Researcher: The target is the ferrous iron transporter FeoA-like domain-containing protein.

Target sequence: MKKGIKKLSSLATGKSAVIIEFEKDDLHIKLMEMGCVPGETVKIEKIAPLGDPISIMVAGYNLSLRKTEADHIWVEEI

Starting nanobody, numbered sequentially along the chain: EVQLVESGGRLVRTGGSLRLSCAASGFTLKPSIYGWFRQAPGKEREVVAAIHVDTGEAWHADSVKGRFTISRDNAKNTVYLQMNSLKPEDTAVYYCAALTVNPELGSPTMYWGQGTQVTVSS

Folding the sequences together gives this model.
């Protein structure tokens, strides 16, 4: 996928991506404080049966995101 | 104790240039990422640029691409923001930030500087 960016919430389990940018609202600072910083690699570890929460590996640790939080993160799949 | 100290903010004319510096000290865990953020009057703080400490890979917000450049000097524990072609909308307090991740606890911490004022006049 050479030029597609997509929401983090749309990645399947086991996929990795690089964080490119955020939705334009006030959530992005909170996400960055949790390690979701542009340029970081993320990997989807698990998606709960209802699609929420989404467990990711980022910045060397496991982070659980709500789907609405993951919807705010734009990534490029590796 | 952890400190991030910004410097270089000042009044400049539209079209001018500035270089911001941020000296980091007191970290027991090496930061993984440095960032520059800004907050204009009446607006939310926003990320301007970020750089991976180990790789030097940099990201810049679309609003500053081609005009601003983040860099770092790992030997000096210093991160920079070179700002060119400044516009009045770049007026803001600029904050340096550093992210650390404790590998044993698996938890991140972001540290913030106190900010340096940049004012761009017409």
């Amino acid at each position: 996928m050479k030029k597609g960016i997509k929401k983090l919430s749309s990645l399947a389990t086991g996929k990795s991506a690089v964080i490119i940018e955020f939705e334009k609202d006030d959530l992005h600072i909170k996400l960055m404080e949790m390690g979701c910083v542009p340029g970081e690699t993320v990997k989807i570890e698990k998606i709960a049966p209802l699609g929420d929460p989404i467990s990711i590996m980022v910045a060397g640790y496991n982070l659980s995101l709500r789907k609405t939080e993951a919807d705010h993160i734009w990534v490029e799949e590796i | 104790e952890v400190q991030l100290v910004e410097s270089g903010g000042r009044l400049v004319r539209t079209g001018g240039s500035l270089r911001l510096s941020c000296a980091a000290s007191g970290f027991t865990l090496k930061p993984s990422i440095y960032g520059w953020f800004r907050q204009a009057p009446g607006k939310e703080r926003e990320v301007v640029a970020a750089i991976h400490v180990d790789t030097g890979e940099a990201w810049h917000a679309d609003s500053v691409k081609g005009r601003f450049t983040i860099s770092r000097d790992n030997a000096k524990n210093t991160v920079y923001l070179q700002m060119n072609s400044l516009k009045p909308e770049d007026t803001a307090v600029y904050y340096c930030a550093a992210l650390t991740v404790n590998p044993e606890l698996g938890s991140p911490t972001m540290y913030w500087g106190q900010g340096t004022q940049v004012t761009v006049s017409s």

Modeller: All the structures and binding changes here are computed predictions, not experimental observations.

Researcher: What happens when the nanobody takes S32K in CDR1 and G106N in CDR3?

Modeller: The pair is predicted to improve binding greatly, and this mutant becomes the reference, the design that further replacements build on and are compared with. G106 only grazes target Y61, whereas N106 rests against it and hydrogen-bonds to the backbone of target N62. Position 32 trades a faint contact with target E40 for one with A59. Binder H52 also gains a hydrogen bond to target E40, and binder V101 reaches target Y61. The asparagine looks the likelier contributor, but neither replacement is tested alone.

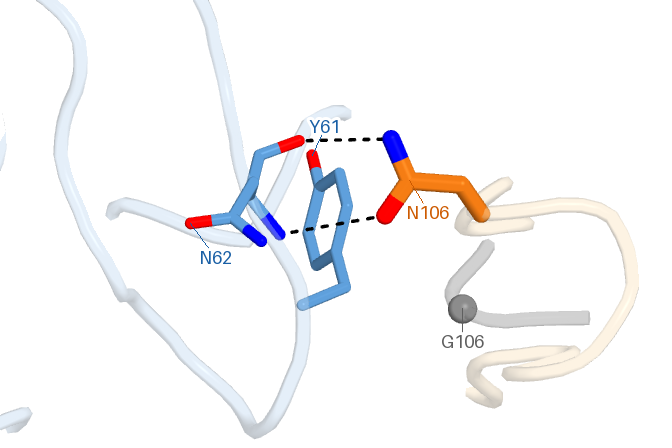
G106N beside target Y61 and N62, with the old side chain gray, the new one orange and target residues blue. Only one of the repeated predictions is pictured each time, with dashes for its possible hydrogen bonds; the discussion ignores those that don't recur across predictions.

Researcher: And H52I, in CDR2?

Modeller: It is predicted to improve binding and is carried into the reference. Isoleucine gives up histidine's hydrogen bond to target E40, but still lies against G39 and E40 and adds V37. Covering that nonpolar valine seems to be worth more than the polar bond.

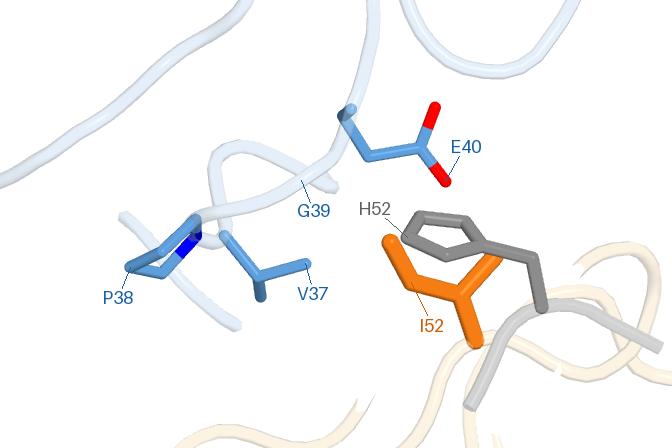
H52I with target V37, P38, G39 and E40.

Researcher: What about I52V and W59L in CDR2, together with N106S?

Modeller: Predicted binding is severely impaired, so the reference stands. The mutant has no reliable placement on the target. In the reference, I52 covers target V37, G39 and E40, W59 meets target P38, and N106 engages target Y61 and N62. All three side chains shrink and may fall short of their partners, though their effects cannot be separated.

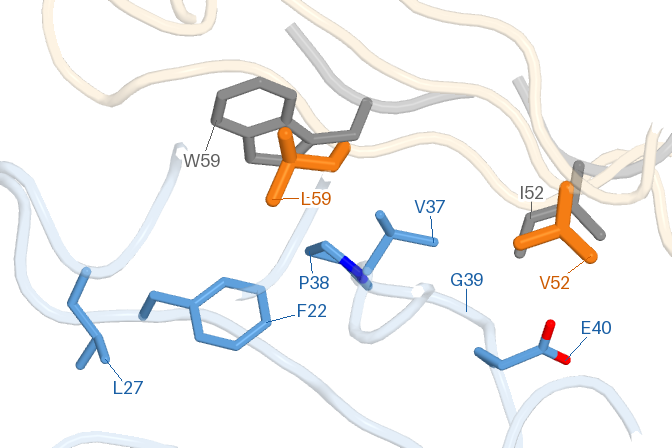
I52V and W59L near target L27 and the stretch from V37 to E40.

Researcher: How does P108N in CDR3 fare?

Modeller: This replacement is predicted to impair binding and is dropped. Both proline and asparagine lie against target Y61, so the contacts do not explain the loss. Proline's ring restricts the backbone, which may help hold CDR3 in a useful shape.

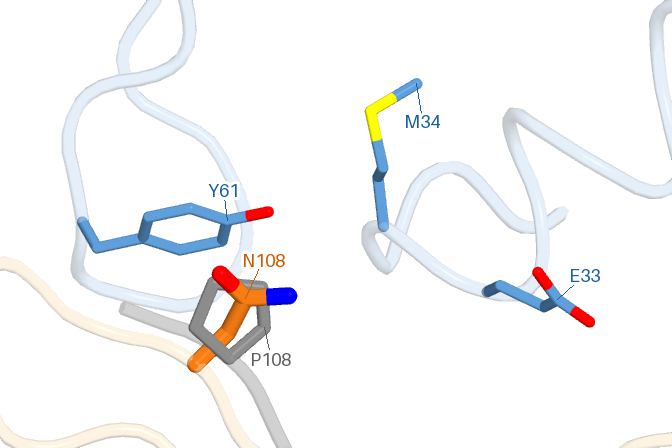
P108N with target E33, M34 and Y61.

Researcher: What does an aromatic ring do at position 106, with N106F?

Modeller: It is predicted to impair binding sharply, so asparagine stays. Phenylalanine keeps the contact with target Y61 but loses N62, and its ring cannot make the hydrogen bond to that backbone. Binder V101 also loses target A59. This spot appears to favor a compact polar partner over extra hydrophobic surface.

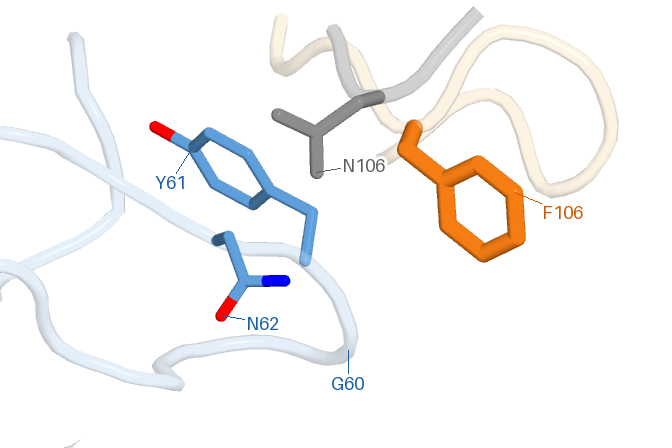
N106F beside target G60, Y61 and N62.

Researcher: And next door, S107T?

Modeller: Predicted binding is essentially unchanged, and the reference keeps serine. Neither side chain makes lasting contact with the target, which fits an added methyl group mattering little.

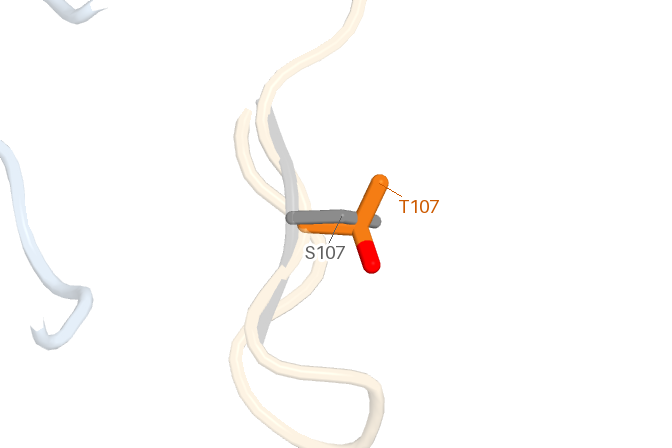
S107T, with no target residue near enough to be drawn.

Researcher: What about P108L?

Modeller: The model expects it to impair binding greatly, and proline remains. Leucine retains target Y61 and even adds M34, so the contacts alone would mislead. With both a polar and a nonpolar substitute doing worse, proline's effect on loop shape is a plausible explanation.

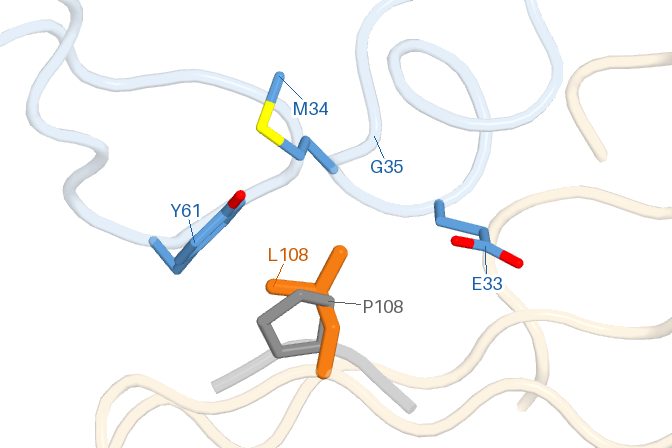
P108L with target E33, M34, G35 and Y61.

Researcher: Suppose E57V in CDR2 comes with E104P in CDR3.

Modeller: Together they are predicted to impair binding, leaving the reference as it is. Binder E57 sits against target G39, while valine only brushes P38 and G39. Position 104 has no persistent target contact in either form, yet binder N106 loses its hydrogen bond to target N62, and binder V101 loses target A59. A new proline might distort CDR3, although this pair does not isolate it.

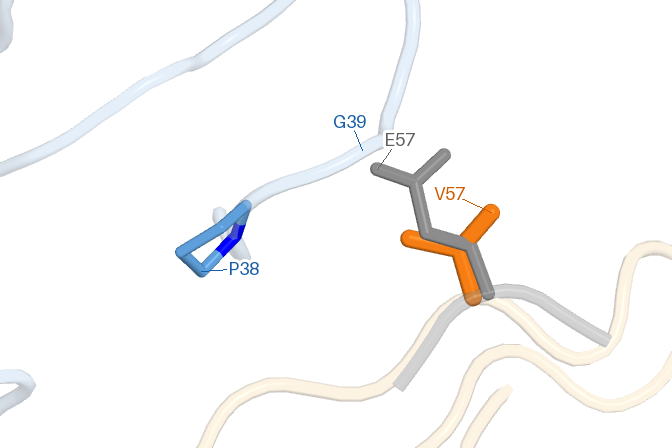
E57V next to target P38 and G39.

Researcher: And E57V combined with S107T and, in CDR1, L29F?

Modeller: That combination is predicted to improve binding, and all three replacements enter the reference. V57 again only skims target P38 and G39, and positions 29 and 107 make no sustained target contact before or after. Binder W59 gains contact with target D26, though binder D62 also comes near that like-charged residue. These contacts do not clearly explain the gain, and no single replacement can claim it. The result does add to the suspicion that E104P hurts the previous mutant.

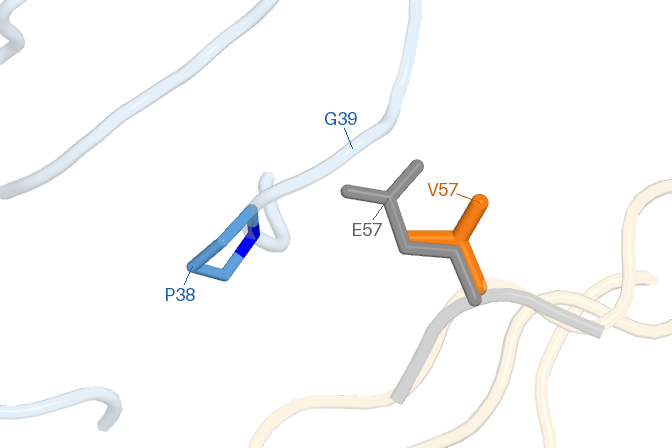
E57V in this mutant, with target P38 and G39.

Researcher: What comes of I52R with M110I in CDR3?

Modeller: Binding is predicted to be heavily impaired, and neither is kept. No dependable complex emerges, so only the old contacts offer clues. Arginine puts a charge where I52 covers target V37, while a branched isoleucine replaces the flexible methionine lying against M32 and E33 on the target's helix. Either could spoil the fit.

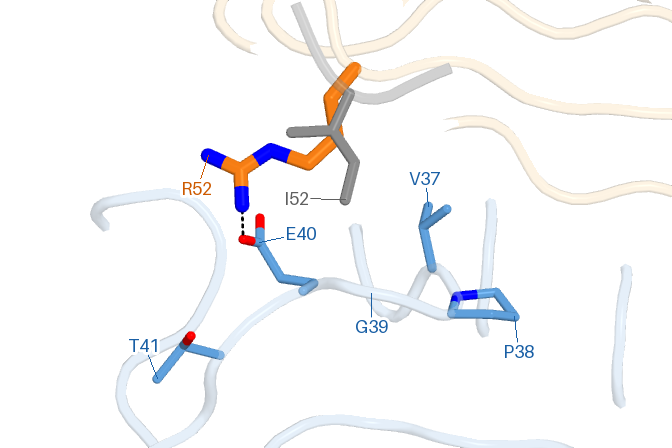
I52R with the target stretch from V37 to T41.

Researcher: How about three tyrosines in CDR3, L99Y, P108Y and M110Y?

Modeller: They are predicted to impair binding drastically, so the reference holds. The model cannot settle on a bound arrangement. Beforehand, L99 meets target E33, P108 meets target Y61, and M110 meets target M32 and E33. Three bulky rings may overcrowd this surface, and the loop also loses its proline.

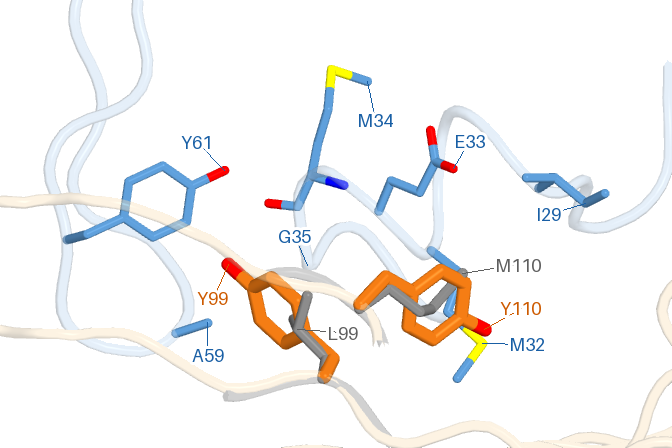
M110Y and L99Y laid onto the reference pose, near target M32, E33, M34 and Y61.

Researcher: What if I52R is paired with K32R?

Modeller: This mutant is predicted to impair binding and is set aside. Where K32 only grazes target A59, R32 hydrogen-bonds to the backbones of A59 and G60. Binder R52 forms a salt bridge with target E40 but gives up V37 and G39. The nanobody shifts, with its I33 losing target G35 and its V47 moving from target L27 and H28 to M32. The new polar bonds apparently fail to make up for the disturbed packing.

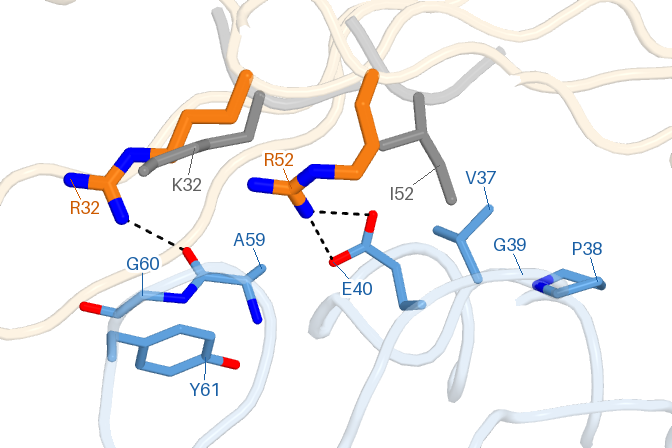
I52R and K32R with target V37, G39, E40, A59 and G60.

Researcher: And I52F with V101Y and P108L in CDR3?

Modeller: Predicted binding is strongly impaired, and the reference is retained. There is no trustworthy pose to inspect. Larger rings may not fit where I52 meets target V37, G39 and E40, or where V101 meets target A59 and Y61. However, P108L is already very damaging alone, so this says little about either aromatic replacement.

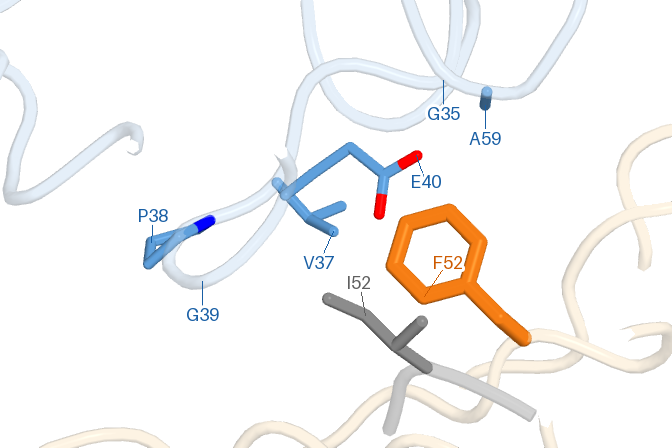
I52F among target G35, V37, P38, G39, E40 and A59.

Researcher: What about W59F with A97K, at the base of CDR3?

Modeller: These are expected to impair binding severely and are not carried forward. The smaller ring at 59 keeps target P38 but exchanges D26 and L27 for M32. Binder A97 scarcely reaches target M32, whereas lysine lies against target E33 and hydrogen-bonds to its backbone. The nanobody repositions, so its R45 forms a salt bridge with target E33, its F37 loses target M32, and its V47 loses target L27 and H28. Again, added polar bonds seem a poor trade for the original fit.

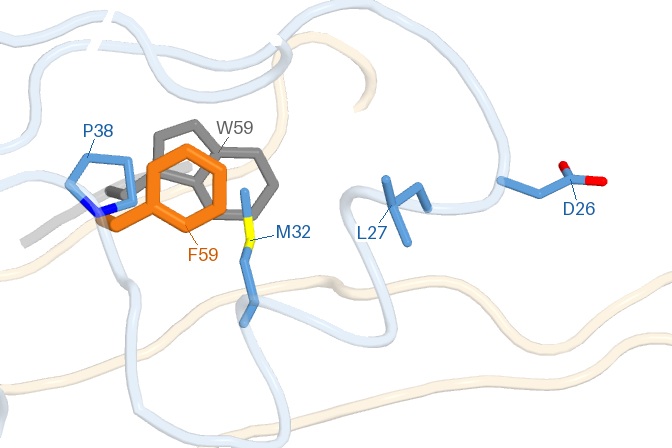
W59F with target D26, L27, M32 and P38.

Researcher: How do A97M and M110H do together?

Modeller: The pair greatly impairs predicted binding, so the reference is unchanged. M97 makes only glancing contact with target M32 and E33. H110 hydrogen-bonds to the backbone of target E33 but loses methionine's contact with M32. The pose moves here too, with binder R45 pairing with target E33 and binder F37 leaving target M32. Losing nonpolar cover on that methionine may be the cost, though neither replacement is isolated.

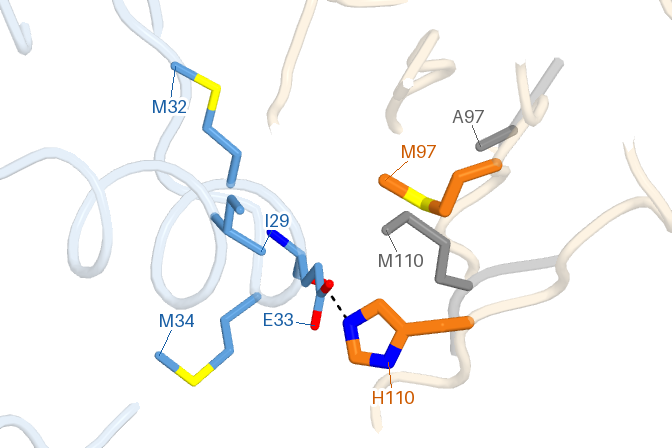
M110H and A97M beside target I29, M32, E33 and M34.

Researcher: And G35A in the nanobody's CDR1, with L99Y and V101L?

Modeller: They are predicted to impair binding by a wide margin, and none is adopted. The bound position is too uncertain to read contacts from. In the reference, binder G35 lightly touches target M32, L99 meets target E33, and V101 meets target A59 and Y61. Every replacement adds bulk, so crowding is a reasonable guess.

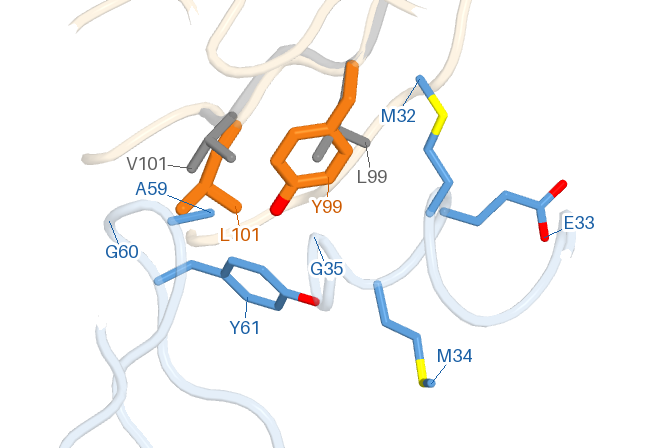
L99Y and V101L laid onto the reference pose, near target M32, E33, A59 and Y61.

Researcher: Which design comes out best overall?

Modeller: It is the reference carrying L29F, S32K, H52I, E57V, G106N and S107T. Together these are predicted to improve binding greatly over the start, with a confidently modelled interface.

Final sequence: EVQLVESGGRLVRTGGSLRLSCAASGFTFKPKIYGWFRQAPGKEREVVAAIIVDTGVAWHADSVKGRFTISRDNAKNTVYLQMNSLKPEDTAVYYCAALTVNPELNTPTMYWGQGTQVTVSS

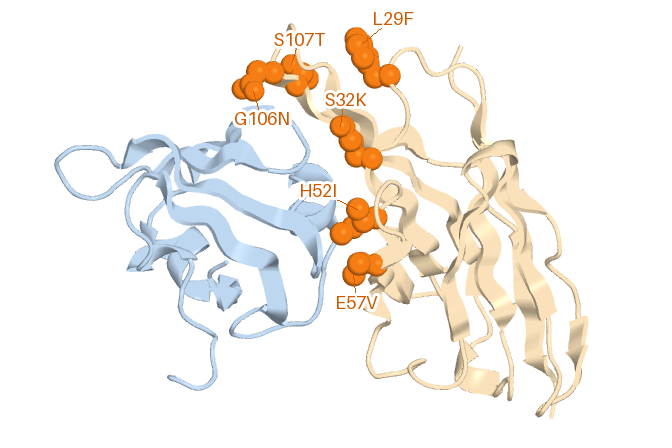
The final complex, with the target pale blue, the binder pale orange and side chains that differ from the start as orange spheres.

Researcher: So what does this target want from a binder?

Modeller: The predictions favor a largely nonpolar face with a well-placed hydrogen bond. The clearest evidence comes from single replacements, which support an aliphatic isoleucine at 52 against target V37, an asparagine at 106 bonding to the backbone of target N62, and a proline at 108 beside target Y61.

Around these, binder F37, M110 and W112 cover the target's helix at I29, M32 and E33, with binder L99 also on E33. Binder I33 meets target G35 and V37, V47 meets target L27 and H28, W59 spans target D26, L27 and P38, and V101 meets target A59 and Y61. Keeping these hydrophobic side chains looks sensible, although that rests on contacts and combined replacements.

The predictions disfavor losing P108, putting phenylalanine at 106, and enlarging or shrinking several interface side chains at once. They also disfavor gaining salt bridges or hydrogen bonds at the expense of the existing packing on target M32 and V37.